The target is the ZU5 domain of the netrin receptor unc-5 from Drosophila melanogaster.

Target sequence: SSTYEMLGSAGGQLRLYGGELLLFVPEHAIGKHVKKHVSLLLLSDECSRVSCATESSILCSSVVHSAPRNYSFVKPVILKIPHCLVAPEQWHVHIYHADSEHDELSVNWRRAVSVGEETINTPMFVQLEATHVFIMTEQLGHFTVVAEP

Starting minibinder sequence: LRDLVPAAQRVLRPFRRTFAREVDALRRDGDEPRDVAAFERRARRRERKFEQLLASVMRADERERRAQ

Modelled complex:
């Protein structure tokens, strides 16, 4: 399951599953006179995704990959990812991220942000809603959502 | 795009709260005024980027509503 577009400074959006998985690129997030191949991909390989998860952690979303990697947008983009968590406000929720290709054999996951614990220096900001998370980020790559009690 | 608008809106208040909290902490710790000013400029730049994102989402949502 994938979609891709060539986007420029006018921005755009990519959708999968009727918009349940969505990437929004605002105008001028990609620089003037620059074109980038932008993609959105849902991955099904779950068993090696998060090496630092504790035994009480659960994976509450699929792994999502979005290109381009190794590129910093001028403005944040929004990645909308569905989650399966019931009563999400009762969990400690974290976004894991890796700046890697979708076909990398080894993904170096790092905890990019914990919901509600953002600082001026966190790489991304997150809004956790009843059925989706919304990630505002200047970098793409691999993403997944982890919950702890 | 309609559900992206409130998500983008909701990031600004906690961002501004976090900014104020971190500036207060730097001043309480006696950090150099130049370092505090640099931090404030970085935070304001990030805030402006979120404001621009919200404006872009609102414009895109309006265009979609008009197109049907």
């Amino acid at each position: 399951s994938s979609t891709y577009e060539m986007l420029g400074s006018a921005g755009g959006q990519l959708r999968l599953y009727g918009g349940e998985l969505l990437l929004f690129v605002p105008e001028h997030a990609i620089g003037k006179h620059v074109k980038k191949h932008v993609s959105l991909l849902l991955l099904s390989d779950e068993c090696s995704r998060v090496s630092c998860a504790t035994e009480s952690s659960i994976l509450c979303s699929s792994v999502v990959h979005s290109a381009p990697r190794n590129y910093s947008f001028v403005k944040p983009v929004i990645l909308k990812i569905p989650h399966c968590l019931v009563a999400p406000e009762q969990w400690h929720v974290h976004i894991y991220h890796a700046d890697s290709e979708h076909d990398e054999l080894s993904v170096n996951w790092r905890r990019a942000v914990s919901v509600g614990e953002e600082t001026i220096n966190t790489p991304m900001f997150v809004q956790l809603e009843a059925t989706h998370v919304f990630i505002m980020t200047e970098q793409l790559g691999h993403f997944t959502v982890v919950a702890e009690p | 795009l309609r559900d992206l608008v409130p998500a983008a809106q909701r990031v600004l208040r906690p961002f501004r709260r976090t900014f104020a909290r971190e500036v207060d902490a730097l001043r309480r710790d006696g950090d150099e005024p130049r370092d505090v000013a640099a931090f404030e400029r970085r935070a304001r730049r990030r805030e402006r980027k979120f404001e621009q994102l919200l404006a872009s989402v609102m414009r895109a949502d309006e265009r979609e509503r008009r197109a049907q």

Nothing here rests on a binding experiment; the structures and outcomes are all predictions.

The first mutant is Thr18Ile, in the binder's first helix, where the threonine rests against Thr119 in a target loop. It ranks level with the starting design, which remains the template. Isoleucine keeps that contact and also reaches the target's Glu118, but extra hydrocarbon probably gains little beside two polar residues.

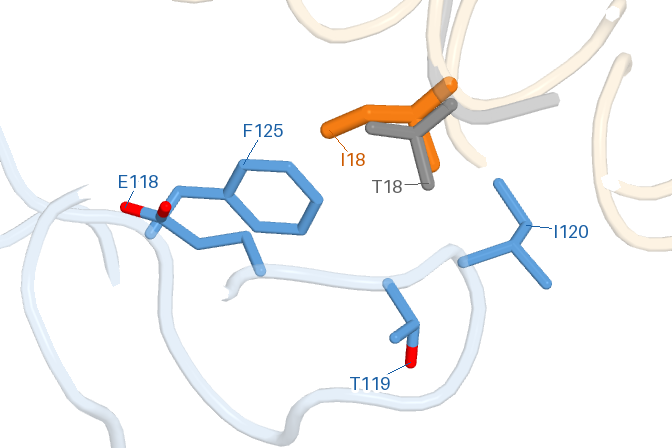
Thr18Ile beside target Glu118, Thr119, Ile120 and Phe125, with the old side chain in gray, the new one in orange and target residues in blue. These views use one predicted model apiece and draw its polar contacts as dashes; the description keeps to bonds found in a majority of the models.

Next come Val11His, Phe15Ile and Arg21Asn in the first helix, with Ser56Tyr in the second. Val11 touches target Phe125, Phe15 touches both Phe125 and Ile120, and Arg21 has no steady partner. Ser56 lies against target Phe24 and Pro26 and hydrogen-bonds to Glu27. This mutant ranks far worse and is dropped. It cannot be placed reliably on the target, so there are no new contacts to read. A polar histidine in a hydrophobic contact, or a bulky tyrosine in a serine's space, could be responsible, but neither is tested alone.

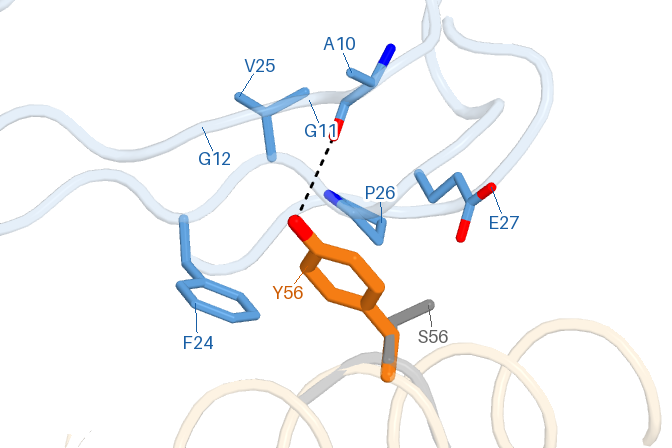
Ser56Tyr with the target segments Ala10 to Gly12 and Phe24 to Glu27.

Phe19Leu and Phe50His change one aromatic residue on each helix. Phe19 contacts target Ile120, while Phe50 sits against target Pro76 and Phe125. The pair is slightly superior by the score and becomes the template. Leu19 only grazes Ile120, and His50 keeps both of the old ring's partners while adding target Met136. The smaller side chains may let the helices settle a little differently, but some contacts elsewhere are lost, and the gain cannot be assigned to either mutation.

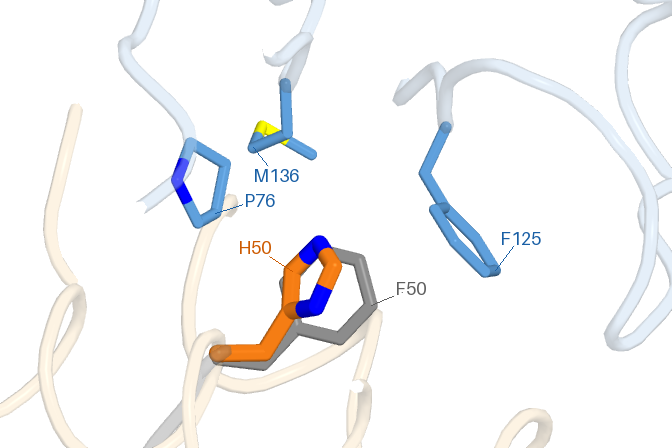
Phe50His among target Pro76, Phe125 and Met136.

On this template, Leu4Phe is combined with Arg10Lys, both in the first helix. Leu4 lies on a hydrophobic patch of the target's strands, formed by Phe24, Ile78 and Phe134. Arg10 touches target Gln127 and forms a salt bridge with Glu129. The mutant is expected to bind about as well as the template and is not kept. Phe4 spreads onto target Leu22 and Lys80, and Lys10 reproduces the arginine's contacts. Some packing around target Ile120 and Phe125 disappears, which may offset the wider coverage.

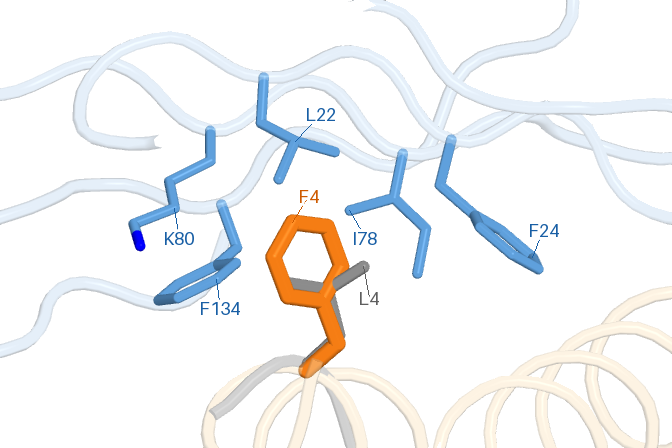
Leu4Phe, from the double mutant, against target Leu22, Phe24, Ile78, Lys80 and Phe134.

Leu4Phe is then made alone, again replacing the leucine that lies on target Phe24, Ile78 and Phe134. The ranking hardly moves, so leucine stays. The ring once more extends to target Leu22 and Lys80, which suggests that leucine already supplies most of what this patch rewards. Touching more residues need not make a better design.

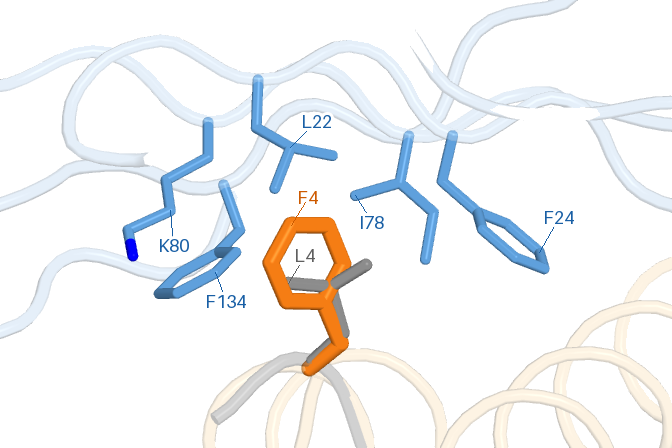
Leu4Phe alone, with target Leu22, Phe24, Ile78, Lys80 and Phe134.

Ser56Ala removes a hydroxyl from the second helix, where the template's serine rests on target Phe24 and Pro26. By the score the two designs are equivalent, and the template stands. Alanine touches the same two rings, so the hydroxyl appears dispensable and a small side chain seems sufficient.

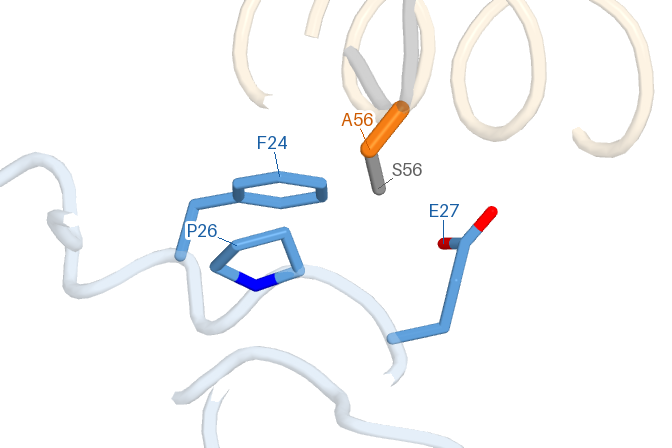
Ser56Ala next to target Phe24, Pro26 and Glu27.

Another mutant carries His50Phe, Gln52Glu, Val57Ala and Met58Glu, all in the second helix. His50 touches target Pro76, Phe125 and Met136, and Gln52 hydrogen-bonds to target Lys75. Val57 meets target Phe24, while Met58 makes no lasting contact. The combination ranks neither better nor worse and is set aside. Phe50 gives up Met136, Glu52 forms a salt bridge with Lys75, Ala57 still reaches Phe24, and Glu58 has no regular partner. A surface salt bridge often gains little over a hydrogen bond because both charges must shed water, although opposing effects could also be cancelling here.

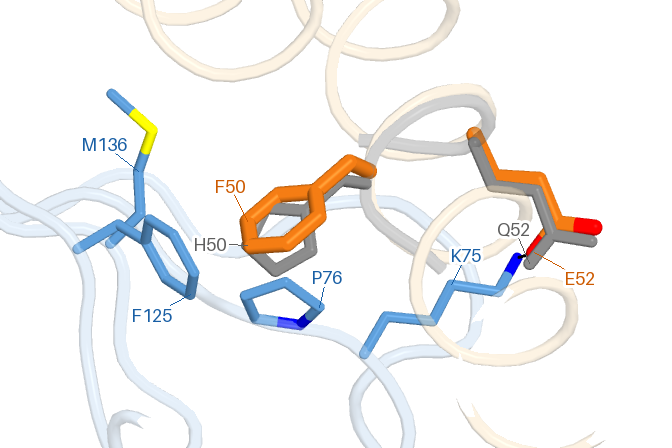
His50Phe and Gln52Glu with target Lys75, Pro76, Phe125 and Met136.

Arg10Lys by itself replaces the arginine that leans on target Gln127 and pairs with Glu129. Predicted binding is essentially unchanged, as is the template. Lysine makes both interactions, presumably because either long, positively charged side chain can span the gap.

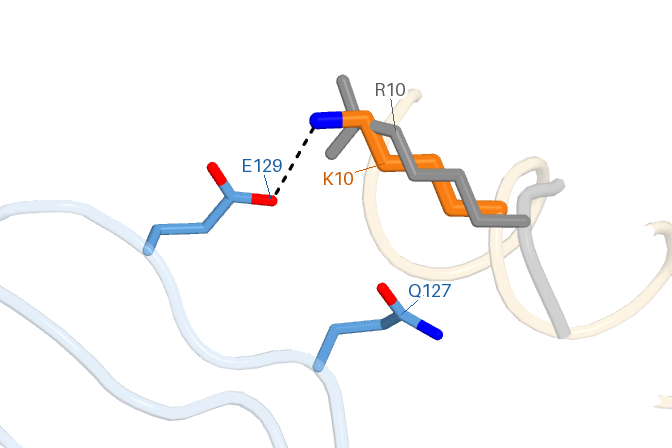
Arg10Lys facing target Gln127 and Glu129.

Toward the far end of the second helix, Arg59Thr replaces a residue whose only contact is a salt bridge to target Glu27. This mutant ranks alongside the template and is not carried forward. Threonine makes no steady contact with the target, so the bridge is lost at no apparent cost. It probably contributes little, as is common for charge pairs at the edge of an interface.

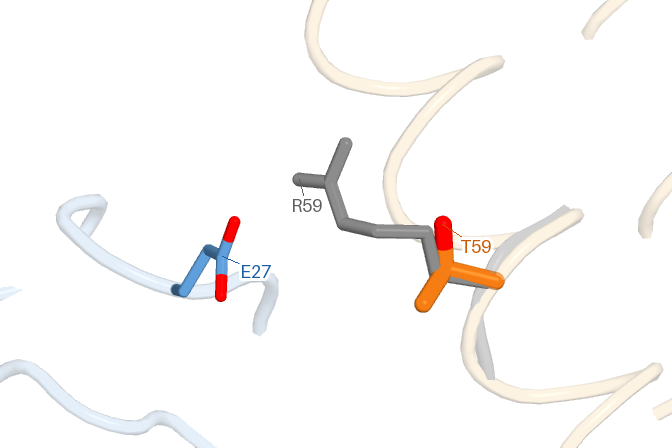
Arg59Thr near target Glu27.

Arg10Ser puts a short, neutral side chain in place of the arginine that contacts target Gln127 and Glu129. The result is expected to be a slightly stronger binder, and it becomes the template. Serine gives up the salt bridge to Glu129 but stays against Gln127 and hydrogen-bonds to it. A short polar group may make its bond at less cost than a flexible arginine that must be held still. In any case, the bridge appears optional.

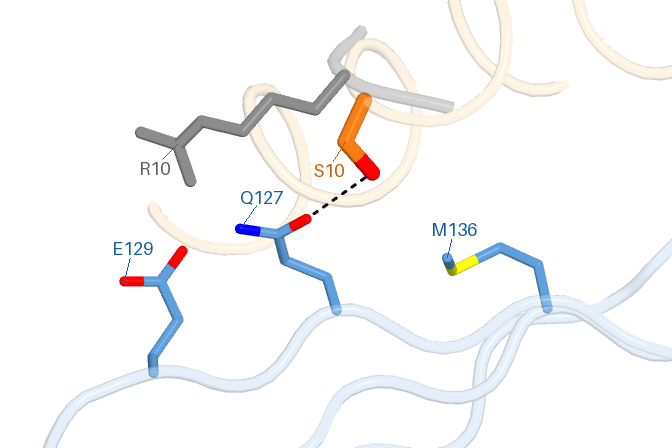
Arg10Ser with target Gln127, Glu129 and Met136.

The next mutant combines Leu4Phe, Ser10Lys and Pro14Lys in the first helix with Arg42Lys in the second. Leu4 covers target Phe24, Ile78 and Phe134, Ser10 bonds to target Gln127, and neither Pro14 nor Arg42 holds a steady contact. It ranks plainly better, and all four mutations pass into the template. Phe4 adds target Leu22 and Lys80, Lys10 restores the bridge to target Glu129, and Lys42 has no regular partner.

Lys14 makes a wholly new connection, lying against target Glu118 and Phe125, forming a salt bridge with Glu118 and hydrogen-bonding to the backbone of Val126. Removing a proline may also make the helix more regular. Since Phe4 and Lys10 make no difference in the earlier mutants, position 14 is a tempting explanation, but it is never changed alone and the gain belongs to the set.

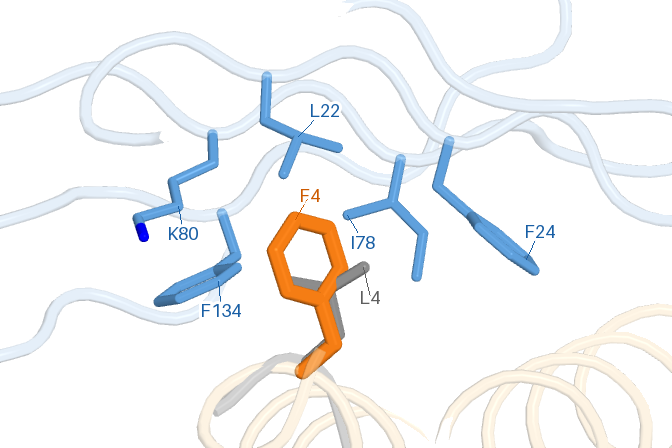
Leu4Phe, from the quadruple mutant, on target Leu22, Phe24, Ile78, Lys80 and Phe134.

Arg46Lys alters a second-helix residue that hydrogen-bonds to the target backbone at Ile120 and Thr122 and lies against Phe125. The mutant is comparable by the score, and arginine is retained. Lysine keeps only the bond to Ile120. A positively charged donor that reaches the backbone of this loop may be enough, even without arginine's fuller set of interactions.

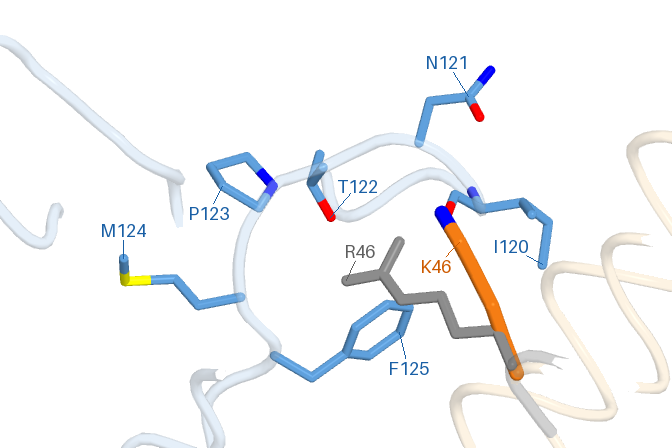
Arg46Lys along the target stretch from Ile120 to Phe125.

Asp3Pro and Phe15Val both fall in the first helix. Asp3 pairs with target Lys80 and touches Phe134, while Phe15 spans target Ile120 and Phe125. Together they leave the ranking much as it is, and neither is adopted. Pro3 keeps Phe134 without the salt bridge, and Val15 keeps only Phe125. Proline is usually tolerated at the start of a helix, and new contacts elsewhere, including a hydrogen bond from binder Lys42 to target Asn121, may make up for the losses.

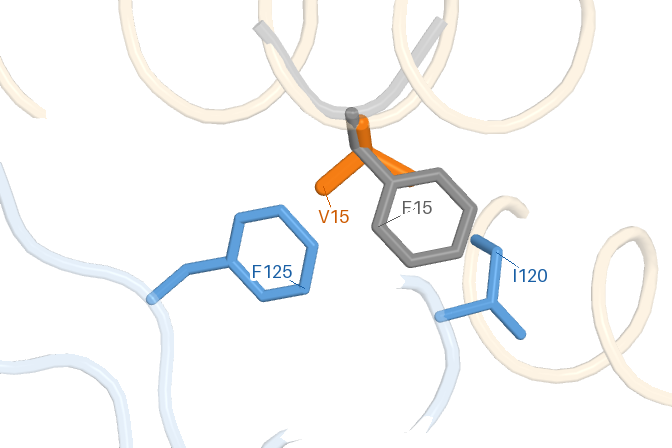
Phe15Val beside target Ile120 and Phe125.

Phe4Tyr, Leu19Phe, Ala43Lys and Arg46Leu are made together. Phe4 occupies the hydrophobic patch on the target's strands, Leu19 touches target Ile120, Ala43 just brushes it, and Arg46 bonds to the backbone of the same loop. This mutant is expected to be a far weaker binder and is discarded. Tyr4 keeps its packing and adds hydrogen bonds to the target backbone at Leu22 and Lys80. Phe19 reaches target Thr119, Ile120 and Phe125, while Lys43 hardly engages.

Leu46 touches target Ile120 but cannot make the arginine's hydrogen bonds, and binder Val11 and Lys14 both lose contact with target Phe125. Leaving the loop backbone without its donor is a plausible cause, and would fit the tolerance of lysine at position 46. Crowding from the other mutations could matter as much.

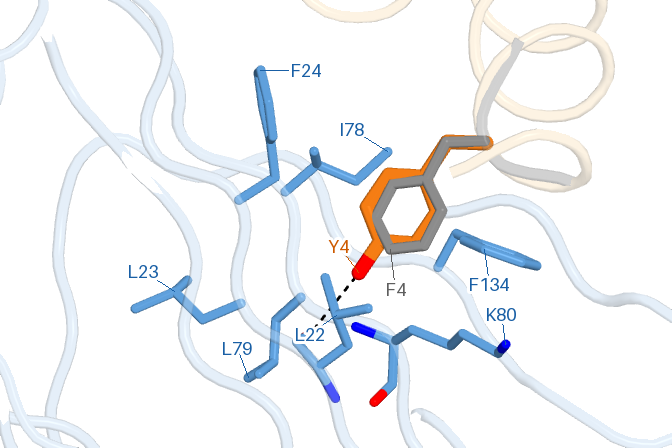
Phe4Tyr surrounded by target Leu22 to Phe24, Ile78 to Lys80, and Phe134.

Ala43Phe and Val57Leu enlarge two side chains on the second helix, where Ala43 skims target Ile120 and Val57 rests on target Phe24. By the score this pair is inferior, so the template is kept. Phe43 now sits against Ile120 and Leu57 adds target Ile78, but binder Phe4 loses Phe24, and binder Val11 and Lys14 lose target Gln127 and Phe125, respectively. Added bulk on the second helix may disturb the seating of the first, though the two mutations cannot be separated.

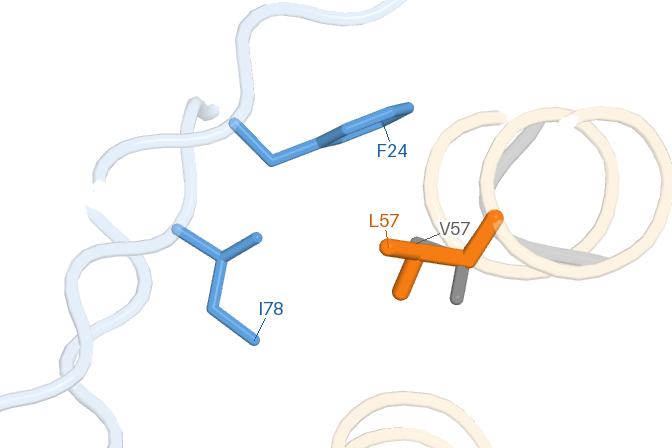
Val57Leu against target Phe24 and Ile78.

The best design overall carries Leu4Phe, Arg10Lys, Pro14Lys, Phe19Leu, Arg42Lys and Phe50His. It ranks far better than the starting design, and its interface is predicted with confidence.

Its sequence is: LRDFVPAAQKVLRKFRRTLAREVDALRRDGDEPRDVAAFERKARRRERKHEQLLASVMRADERERRAQ

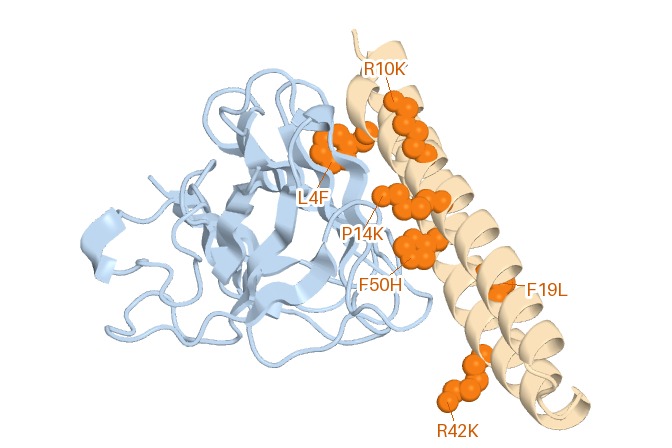
The whole final complex, with the target in pale blue, the binder in pale orange and the side chains that differ from the start as orange spheres.

The predictions favor a binder whose two helices cover two hydrophobic areas of the target. Around target Phe24, Ile78 and Phe134, the packing comes mainly from binder Leu53 and either leucine or phenylalanine at position 4, helped by Leu1 and the smaller side chains at 7, 56, 57 and 60. Around target Ile120 and Phe125, it comes from nonpolar side chains at binder positions 11, 15, 19 and 39, with His50 nearby on target Met136.

Among polar contacts, the favored design has Lys14 reaching target Glu118 and the backbone of Val126, and a donor at position 46, where arginine or lysine serves, for the backbone of the Ile120 loop. Binder position 10 accepts serine, lysine or arginine, and the salt bridges from positions 3, 10 and 59 appear dispensable.

The warnings all come from combined mutations and are correspondingly tentative. The predictions disfavor designs that add bulk at binder positions 43, 56 and 57, put a polar ring at 11, or replace the donor at 46 with a purely hydrophobic side chain.